User: A tyrosine sits amid the helical site on this target, a bacterial DUF465 domain-containing protein. How does the nanobody meet it?

Target: MNREEIIKRLLEESKEFRYHYERHKELDDQIDKLERHHPMTHELEMEIERLKRERLYHKDMIEVLIQGYMKAHA

Starting nanobody: QVQLQESGGGLVQAGDSLRLSCTTSGSISSINAFGWFRQAPGEEREFGASIHKGGFTHYADSVKGRFTISRDNAKNTVYLQMNSLKAEDTAVYYCAAGKSPGSMDEENYDYWGQGTQVTVSS

Modelled complex:
């Protein structure tokens, strides 16, 4: 089972996975919009960095859940 | 090694609030998340809440809006504030710590406390 198939299964079966997956996508969009904003102030740069740290957390959780799925179905 | 000690459990009435504490010690710099799990008699242990070292939290649906996990780094203590308690919240509550970023899956937690009993009477 490849990564894309595992993601599809987890989106159908896991509320925890859907939460992290959806939040990651929302943060990705928010960061993109803010990075296009001008003028780029220090306050805006700090907010972007905070959002990037949150996006990273959700990415790490996505990977943990994918690895857990692979172990359970190996 | 990381040592965890829960406290603050007890007997309360439905609708009451209770705050659990988990004192942490040892090699805590390697820990990325803390969690609270609970086990009712005859049930499997279940996830309640987690807090990542960056401050990000996650809650089981059954406790969301009623329970709040927090951490005081100066005191090396993790808290679980439990409000609007119900009889179904009766369980042994376990503090856990993990090198992983805080999953609802107990297998991602490496260190566990002994547990503290919470009993909610109607």
């Amino acid at each position: 089972m490849n990564r894309e198939e595992i993601i599809k299964r987890l989106l159908e079966e896991s509320k925890e996975f859907r939460y992290h997956y959806e939040r990651h996508k929302e943060l990705d969009d928010q960061i993109d919009k803010l990075e296009r904003h001008h003028p780029m102030t220090h306050e805006l740069e700090m907010e972007i960095e905070r959002l990037k740290r949150e996006r990273l957390y959700h990415k790490d959780m996505i990977e943990v859940l994918i690895q857990g799925y692979m172990k359970a179905h190996a | 090694q990381v040592q965890l000690q829960e406290s603050g459990g007890g007997l309360v009435q439905a609708g009451d609030s209770l705050r659990l504490s988990c004192t942490t010690s040892g090699s805590i710099s390697s820990i990325n998340a803390f969690g609270w799990f609970r086990q009712a008699p005859g049930e499997e242990r279940e996830f309640g809440a987690s807090i990542h070292k960056g401050g990000f939290t996650h809650y089981a649906d059954s406790v969301k809006g009623r329970f709040t996990i927090s951490r005081d780094n100066a005191k090396n203590t993790v808290y679980l504030q439990m409000n609007s308690l119900k009889a179904e919240d009766t369980a042994v509550y376990y503090c856990a710590a993990g090198k992983s970023p805080g999953s609802m899956d107990e297998e991602n937690y490496d260190y566990w406390g002994q547990g503290t009993q919470v009993t909610v009477s109607s």

Model: That is target Tyr57, contacted by binder His52 and Phe56 in CDR2 and Pro101 in CDR3, numbering sequentially along each chain. All structures and outcomes here are computed predictions, not measurements.

User: The first trial is G102I. Binder Gly102, in CDR3, grazes target Glu16 and Met61.

Model: The mutation is predicted to destabilize the complex. No reliable pose emerges; perhaps the loop cannot accommodate a branched side chain.

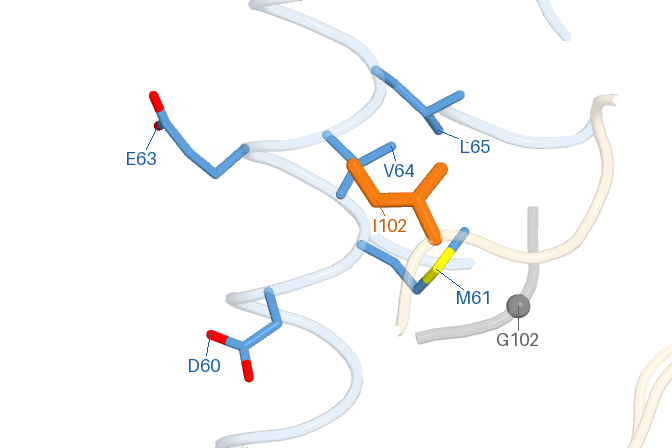
G102I laid onto the earlier pose, with the old residue gray, the new orange and target residues, including Met61 and Val64, blue. The close-ups each come from a single predicted structure, whose polar contacts are dashed; the text follows the consensus of the predictions, so the two can differ.

User: What about H58Y/S100T? Binder His58 in CDR2 rests against target Glu16 and Tyr19; Ser100 in CDR3 has no lasting contact.

Model: Together they are predicted to stabilize the complex, and both enter the parent sequence. Tyr58 keeps the same partners, while Thr100 brushes target Val64. The larger ring may pack better, but neither mutation is isolated.

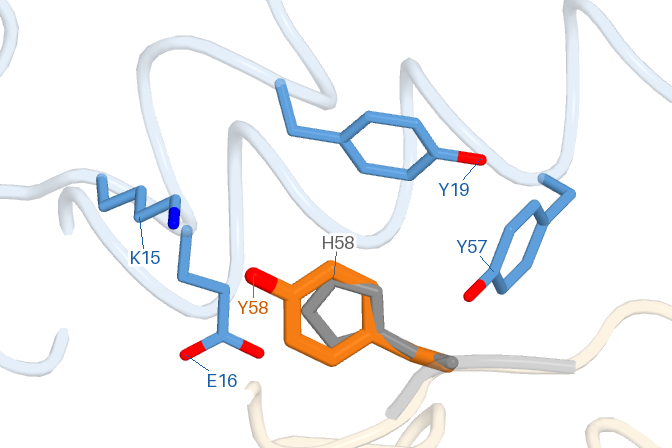
H58Y beside target Glu16 and Tyr19.

User: And Y58F/S103L? Binder Tyr58 meets target Glu16 and Tyr19, while CDR3's Ser103 skims target Glu16, Met61, Val64 and Leu65.

Model: Strong destabilization is predicted, with no dependable pose. The lost hydroxyl, leucine's bulk or both could be responsible.

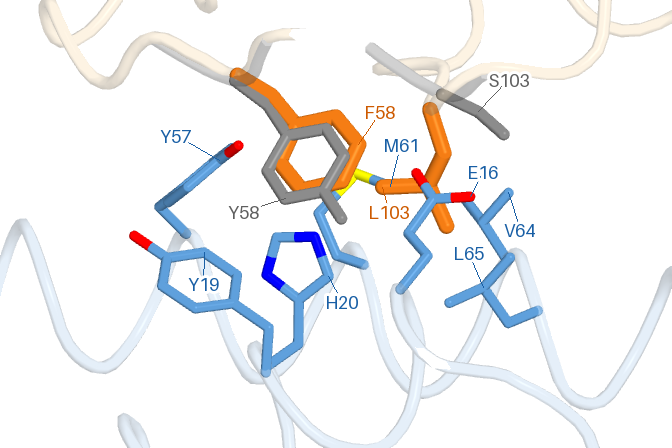
Y58F/S103L overlaid on the earlier pose, near target Glu16, Tyr19 and Met61.

User: What does P101R do? Binder Pro101 now lies against target Asp60 and Val64.

Model: It is predicted to destabilize the complex greatly, leaving the nanobody's placement uncertain. Arginine could in principle pair with target Asp60, but proline's compact, rigid ring probably matters more.

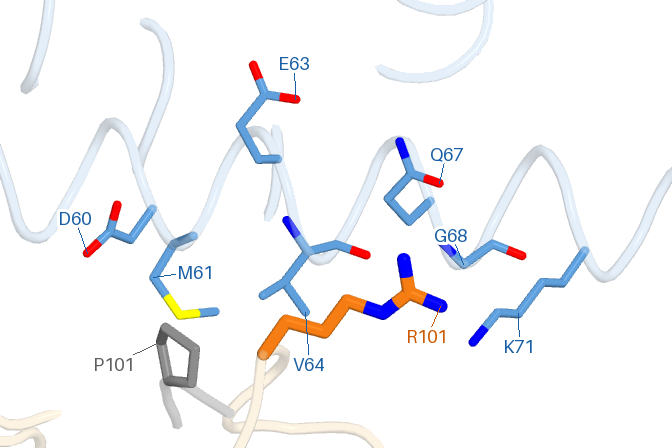
P101R overlaid on the earlier pose, near target Asp60 and Val64.

User: F56Y adds a hydroxyl to the binder ring lying along target Arg53, Glu54 and Tyr57. What follows?

Model: The prediction is a less stable complex. Tyr56 keeps those partners, but the pose shifts. Binder His52 gains packing with target Leu56 and a hydrogen bond to target Asp60, which also forms a salt bridge with binder Lys53. However, binder Tyr58 leaves target Glu16 and Tyr19, and framework Asp61 loses its salt bridge to target Lys15. The losses apparently outweigh the gains.

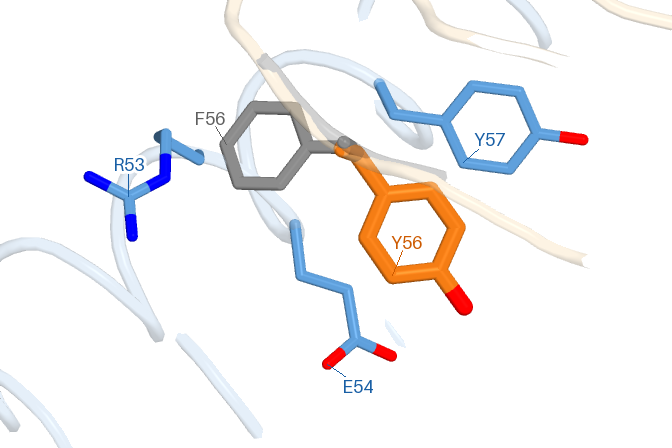
F56Y by target Arg53, Glu54 and Tyr57, with the old binder laid onto the new pose.

User: How about S103Y, where the binder's serine lightly meets target Glu16, Met61, Val64 and Leu65?

Model: This is predicted to destabilize the complex severely. No pose is trustworthy, possibly because a ring cannot fit there.

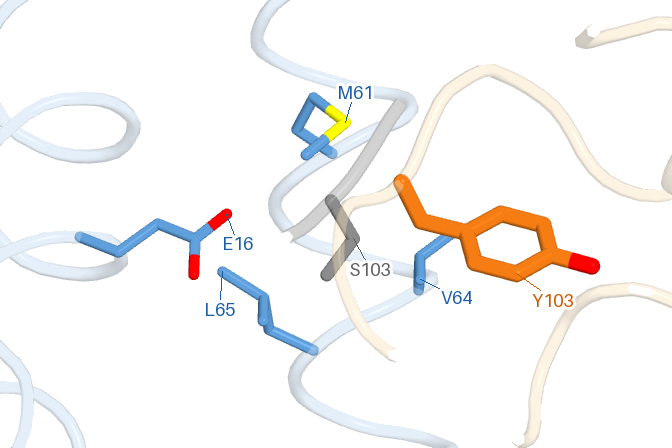
S103Y beside target Glu16, Met61, Val64 and Leu65.

User: G54E changes a CDR2 glycine with no consistent target contact. Does it matter?

Model: It is predicted to stabilize the complex and joins the parent sequence. Glu54 only grazes target Arg53, so opposite charges may help, though no salt bridge appears.

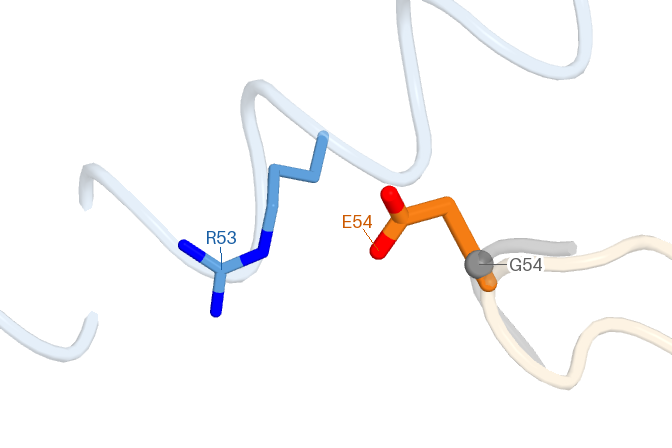
G54E beside target Arg53.

User: What if Y58D replaces the binder ring against target Glu16 and Tyr19?

Model: A large loss of stability is predicted, without a clear pose. Aspartate offers little packing surface and may repel target Glu16.

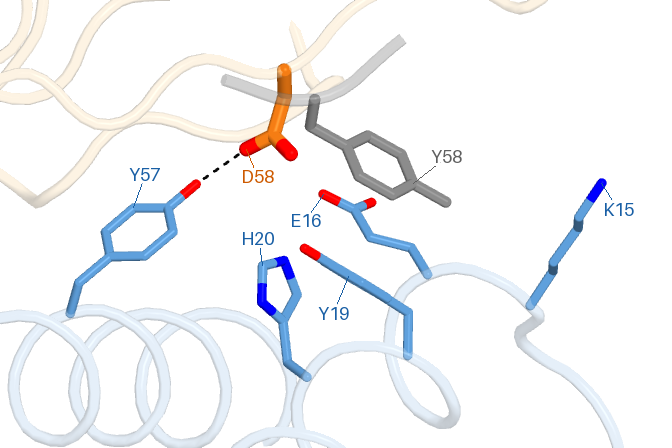
Y58D among target Lys15, Glu16 and Tyr19.

User: And S103P? In this parent sequence, Ser103 brushes target Glu16, Met61 and Leu65.

Model: Proline is predicted to destabilize the complex sharply. The placement is unresolved; its ring may force an unsuitable backbone shape.

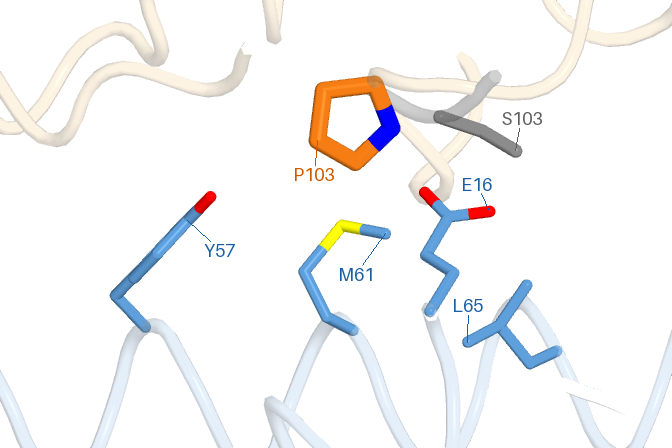
S103P overlaid on the earlier pose, near target Glu16, Met61 and Leu65.

User: F56L/Y58L swaps two binder rings: Phe56 on target Arg53, Glu54 and Tyr57, and Tyr58 on target Glu16 and Tyr19.

Model: The pair is predicted to destabilize the complex heavily, and no convincing pose remains. Leucines are hydrophobic but may poorly replace flat aromatic faces.

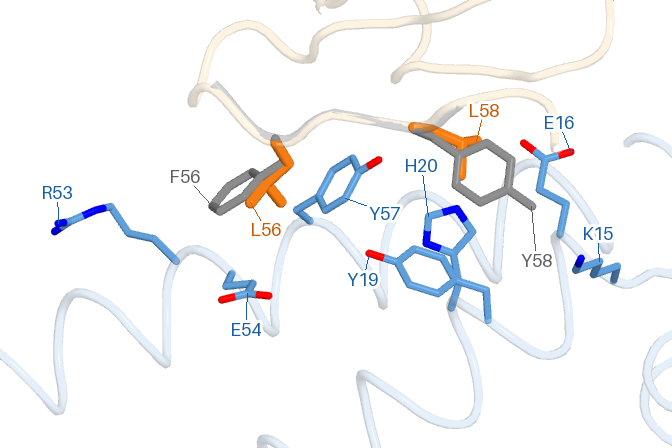
F56L/Y58L overlaid on the earlier pose, near target Tyr19 and Tyr57.

User: What about F56H/M104V? Binder Phe56 has those same partners, and CDR3's Met104 meets target Glu16 through packing and a backbone hydrogen bond.

Model: The complex is predicted to be far less stable, with no settled pose. Histidine's polarity or valine's branching near the backbone could contribute; this trial cannot separate them.

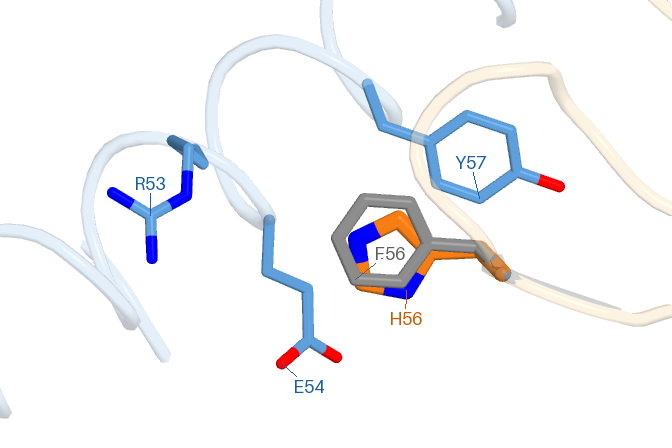
F56H overlaid on the earlier pose, near target Arg53, Glu54 and Tyr57.

User: How does E54P fare, given binder Glu54's faint contact with target Arg53?

Model: It is predicted to destabilize the complex greatly, and the pose becomes unreliable. Losing so faint a contact hardly explains that; proline may distort CDR2.

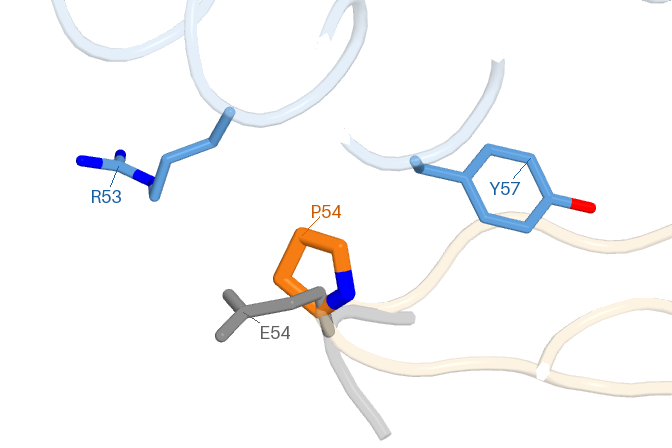
E54P overlaid on the earlier pose, near target Arg53 and Tyr57.

User: And Y58L alone, removing the binder ring from target Glu16 and Tyr19?

Model: Destabilization is predicted. Leu58 retains target Tyr19 but loses Glu16, suggesting that a ring spans the two better. The larger drop with F56L/Y58L implies that F56L adds its own cost.

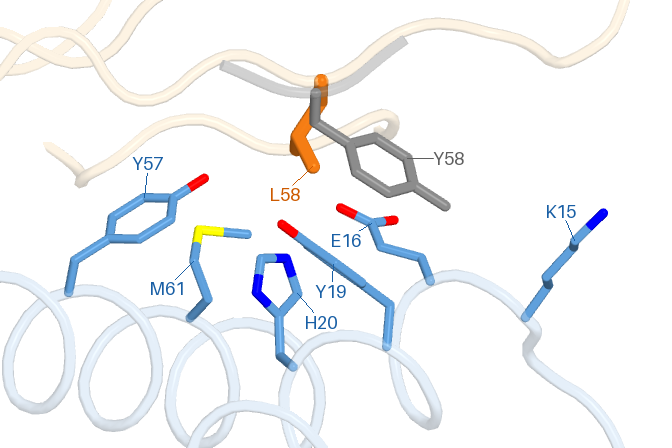
Y58L beside target Glu16 and Tyr19.

User: Consider F56M/P101S. Binder Phe56 covers target Arg53, Glu54 and Tyr57; binder Pro101 covers target Asp60, Met61 and Val64.

Model: These mutations are predicted to destabilize the complex strongly. On the target, Met56 loses Arg53, and Ser101 keeps only Met61. Thinner packing at either position could explain it.

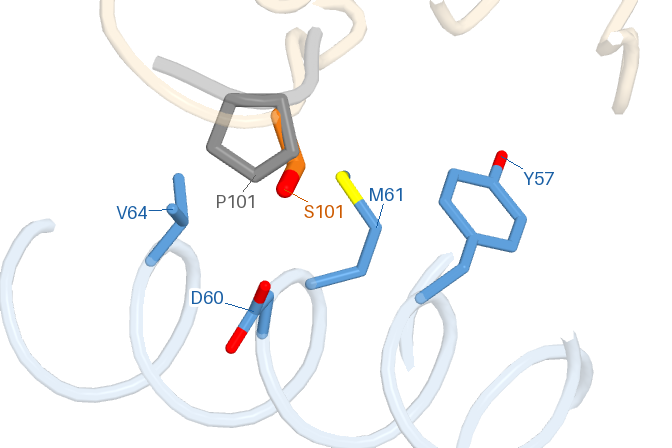
P101S beside target Asp60, Met61 and Val64.

User: What happens with Y58E, at the binder position facing target Glu16 and Tyr19?

Model: A much less stable complex is predicted. Glu58 contacts target Glu16 and His20 and hydrogen-bonds to the latter, but loses target Tyr19. That loss and the neighboring negative charges probably outweigh the new bond.

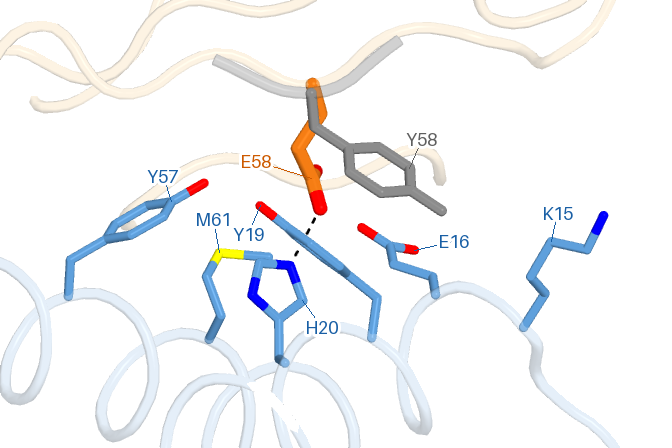
Y58E among target Glu16, Tyr19 and His20.

User: And Y58E/P101A? Binder Tyr58 sits against target Glu16 and Tyr19, and binder Pro101 against target Asp60, Met61 and Val64.

Model: This combination is predicted to destabilize the complex severely, yielding no credible pose. Y58E is already costly alone, so alanine's effect is unclear.

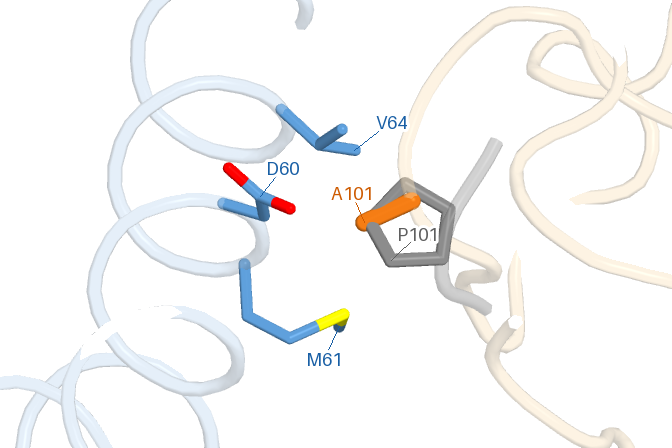
P101A beside target Asp60, Met61 and Val64.

User: S103G removes the binder side chain skimming target Glu16, Met61 and Leu65. What results?

Model: It is predicted to stabilize the complex greatly and enters the parent sequence. Gly103 grazes target Glu16 and Met61, while binder Asp105 now lies near the like-charged Glu16. These contacts don't explain the gain; glycine may relieve crowding or allow a better turn.

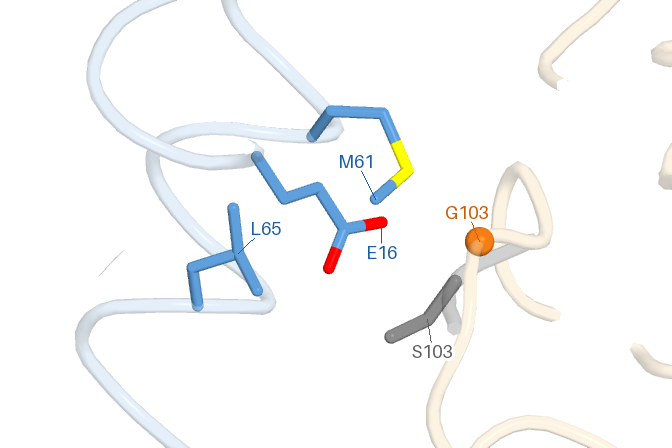
S103G beside target Glu16, Met61 and Leu65.

User: Which design comes out best, and what does this target want?

Model: The best carries G54E/H58Y/S100T/S103G and is predicted to form a far more stable complex than the start, with a confidently modelled interface.

Final nanobody: QVQLQESGGGLVQAGDSLRLSCTTSGSISSINAFGWFRQAPGEEREFGASIHKEGFTYYADSVKGRFTISRDNAKNTVYLQMNSLKAEDTAVYYCAAGKTPGGMDEENYDYWGQGTQVTVSS

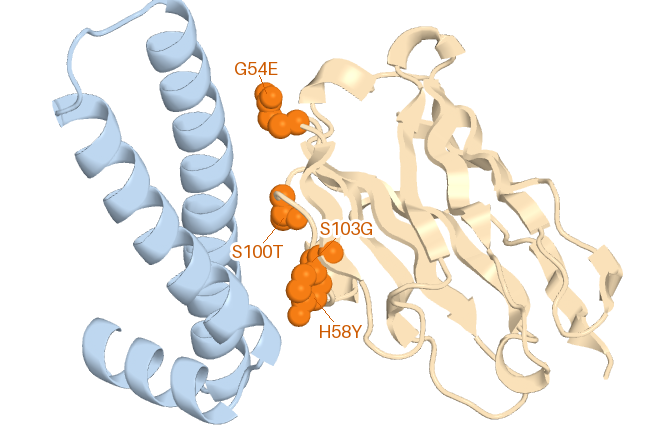
The whole final complex, target pale blue and binder pale orange, with side chains that differ from the start as orange spheres.

The predictions favor rings in CDR2: His52 on target Tyr57, Phe56 across target Arg53, Glu54 and Tyr57, and Tyr58 across target Glu16 and Tyr19. In CDR3, they favor compact Pro101 against target Tyr57, Asp60, Met61 and Val64, and glycine at 103. Binder Met104 keeps its backbone hydrogen bond to target Glu16, framework Asp61 pairs with target Lys15, and glutamate suits binder position 54, near target Arg53.

In the binder, they disfavor acids or leucine at 58, tyrosine at 56, arginine at 101, bulk at 102 or 103, and proline at 54 or 103.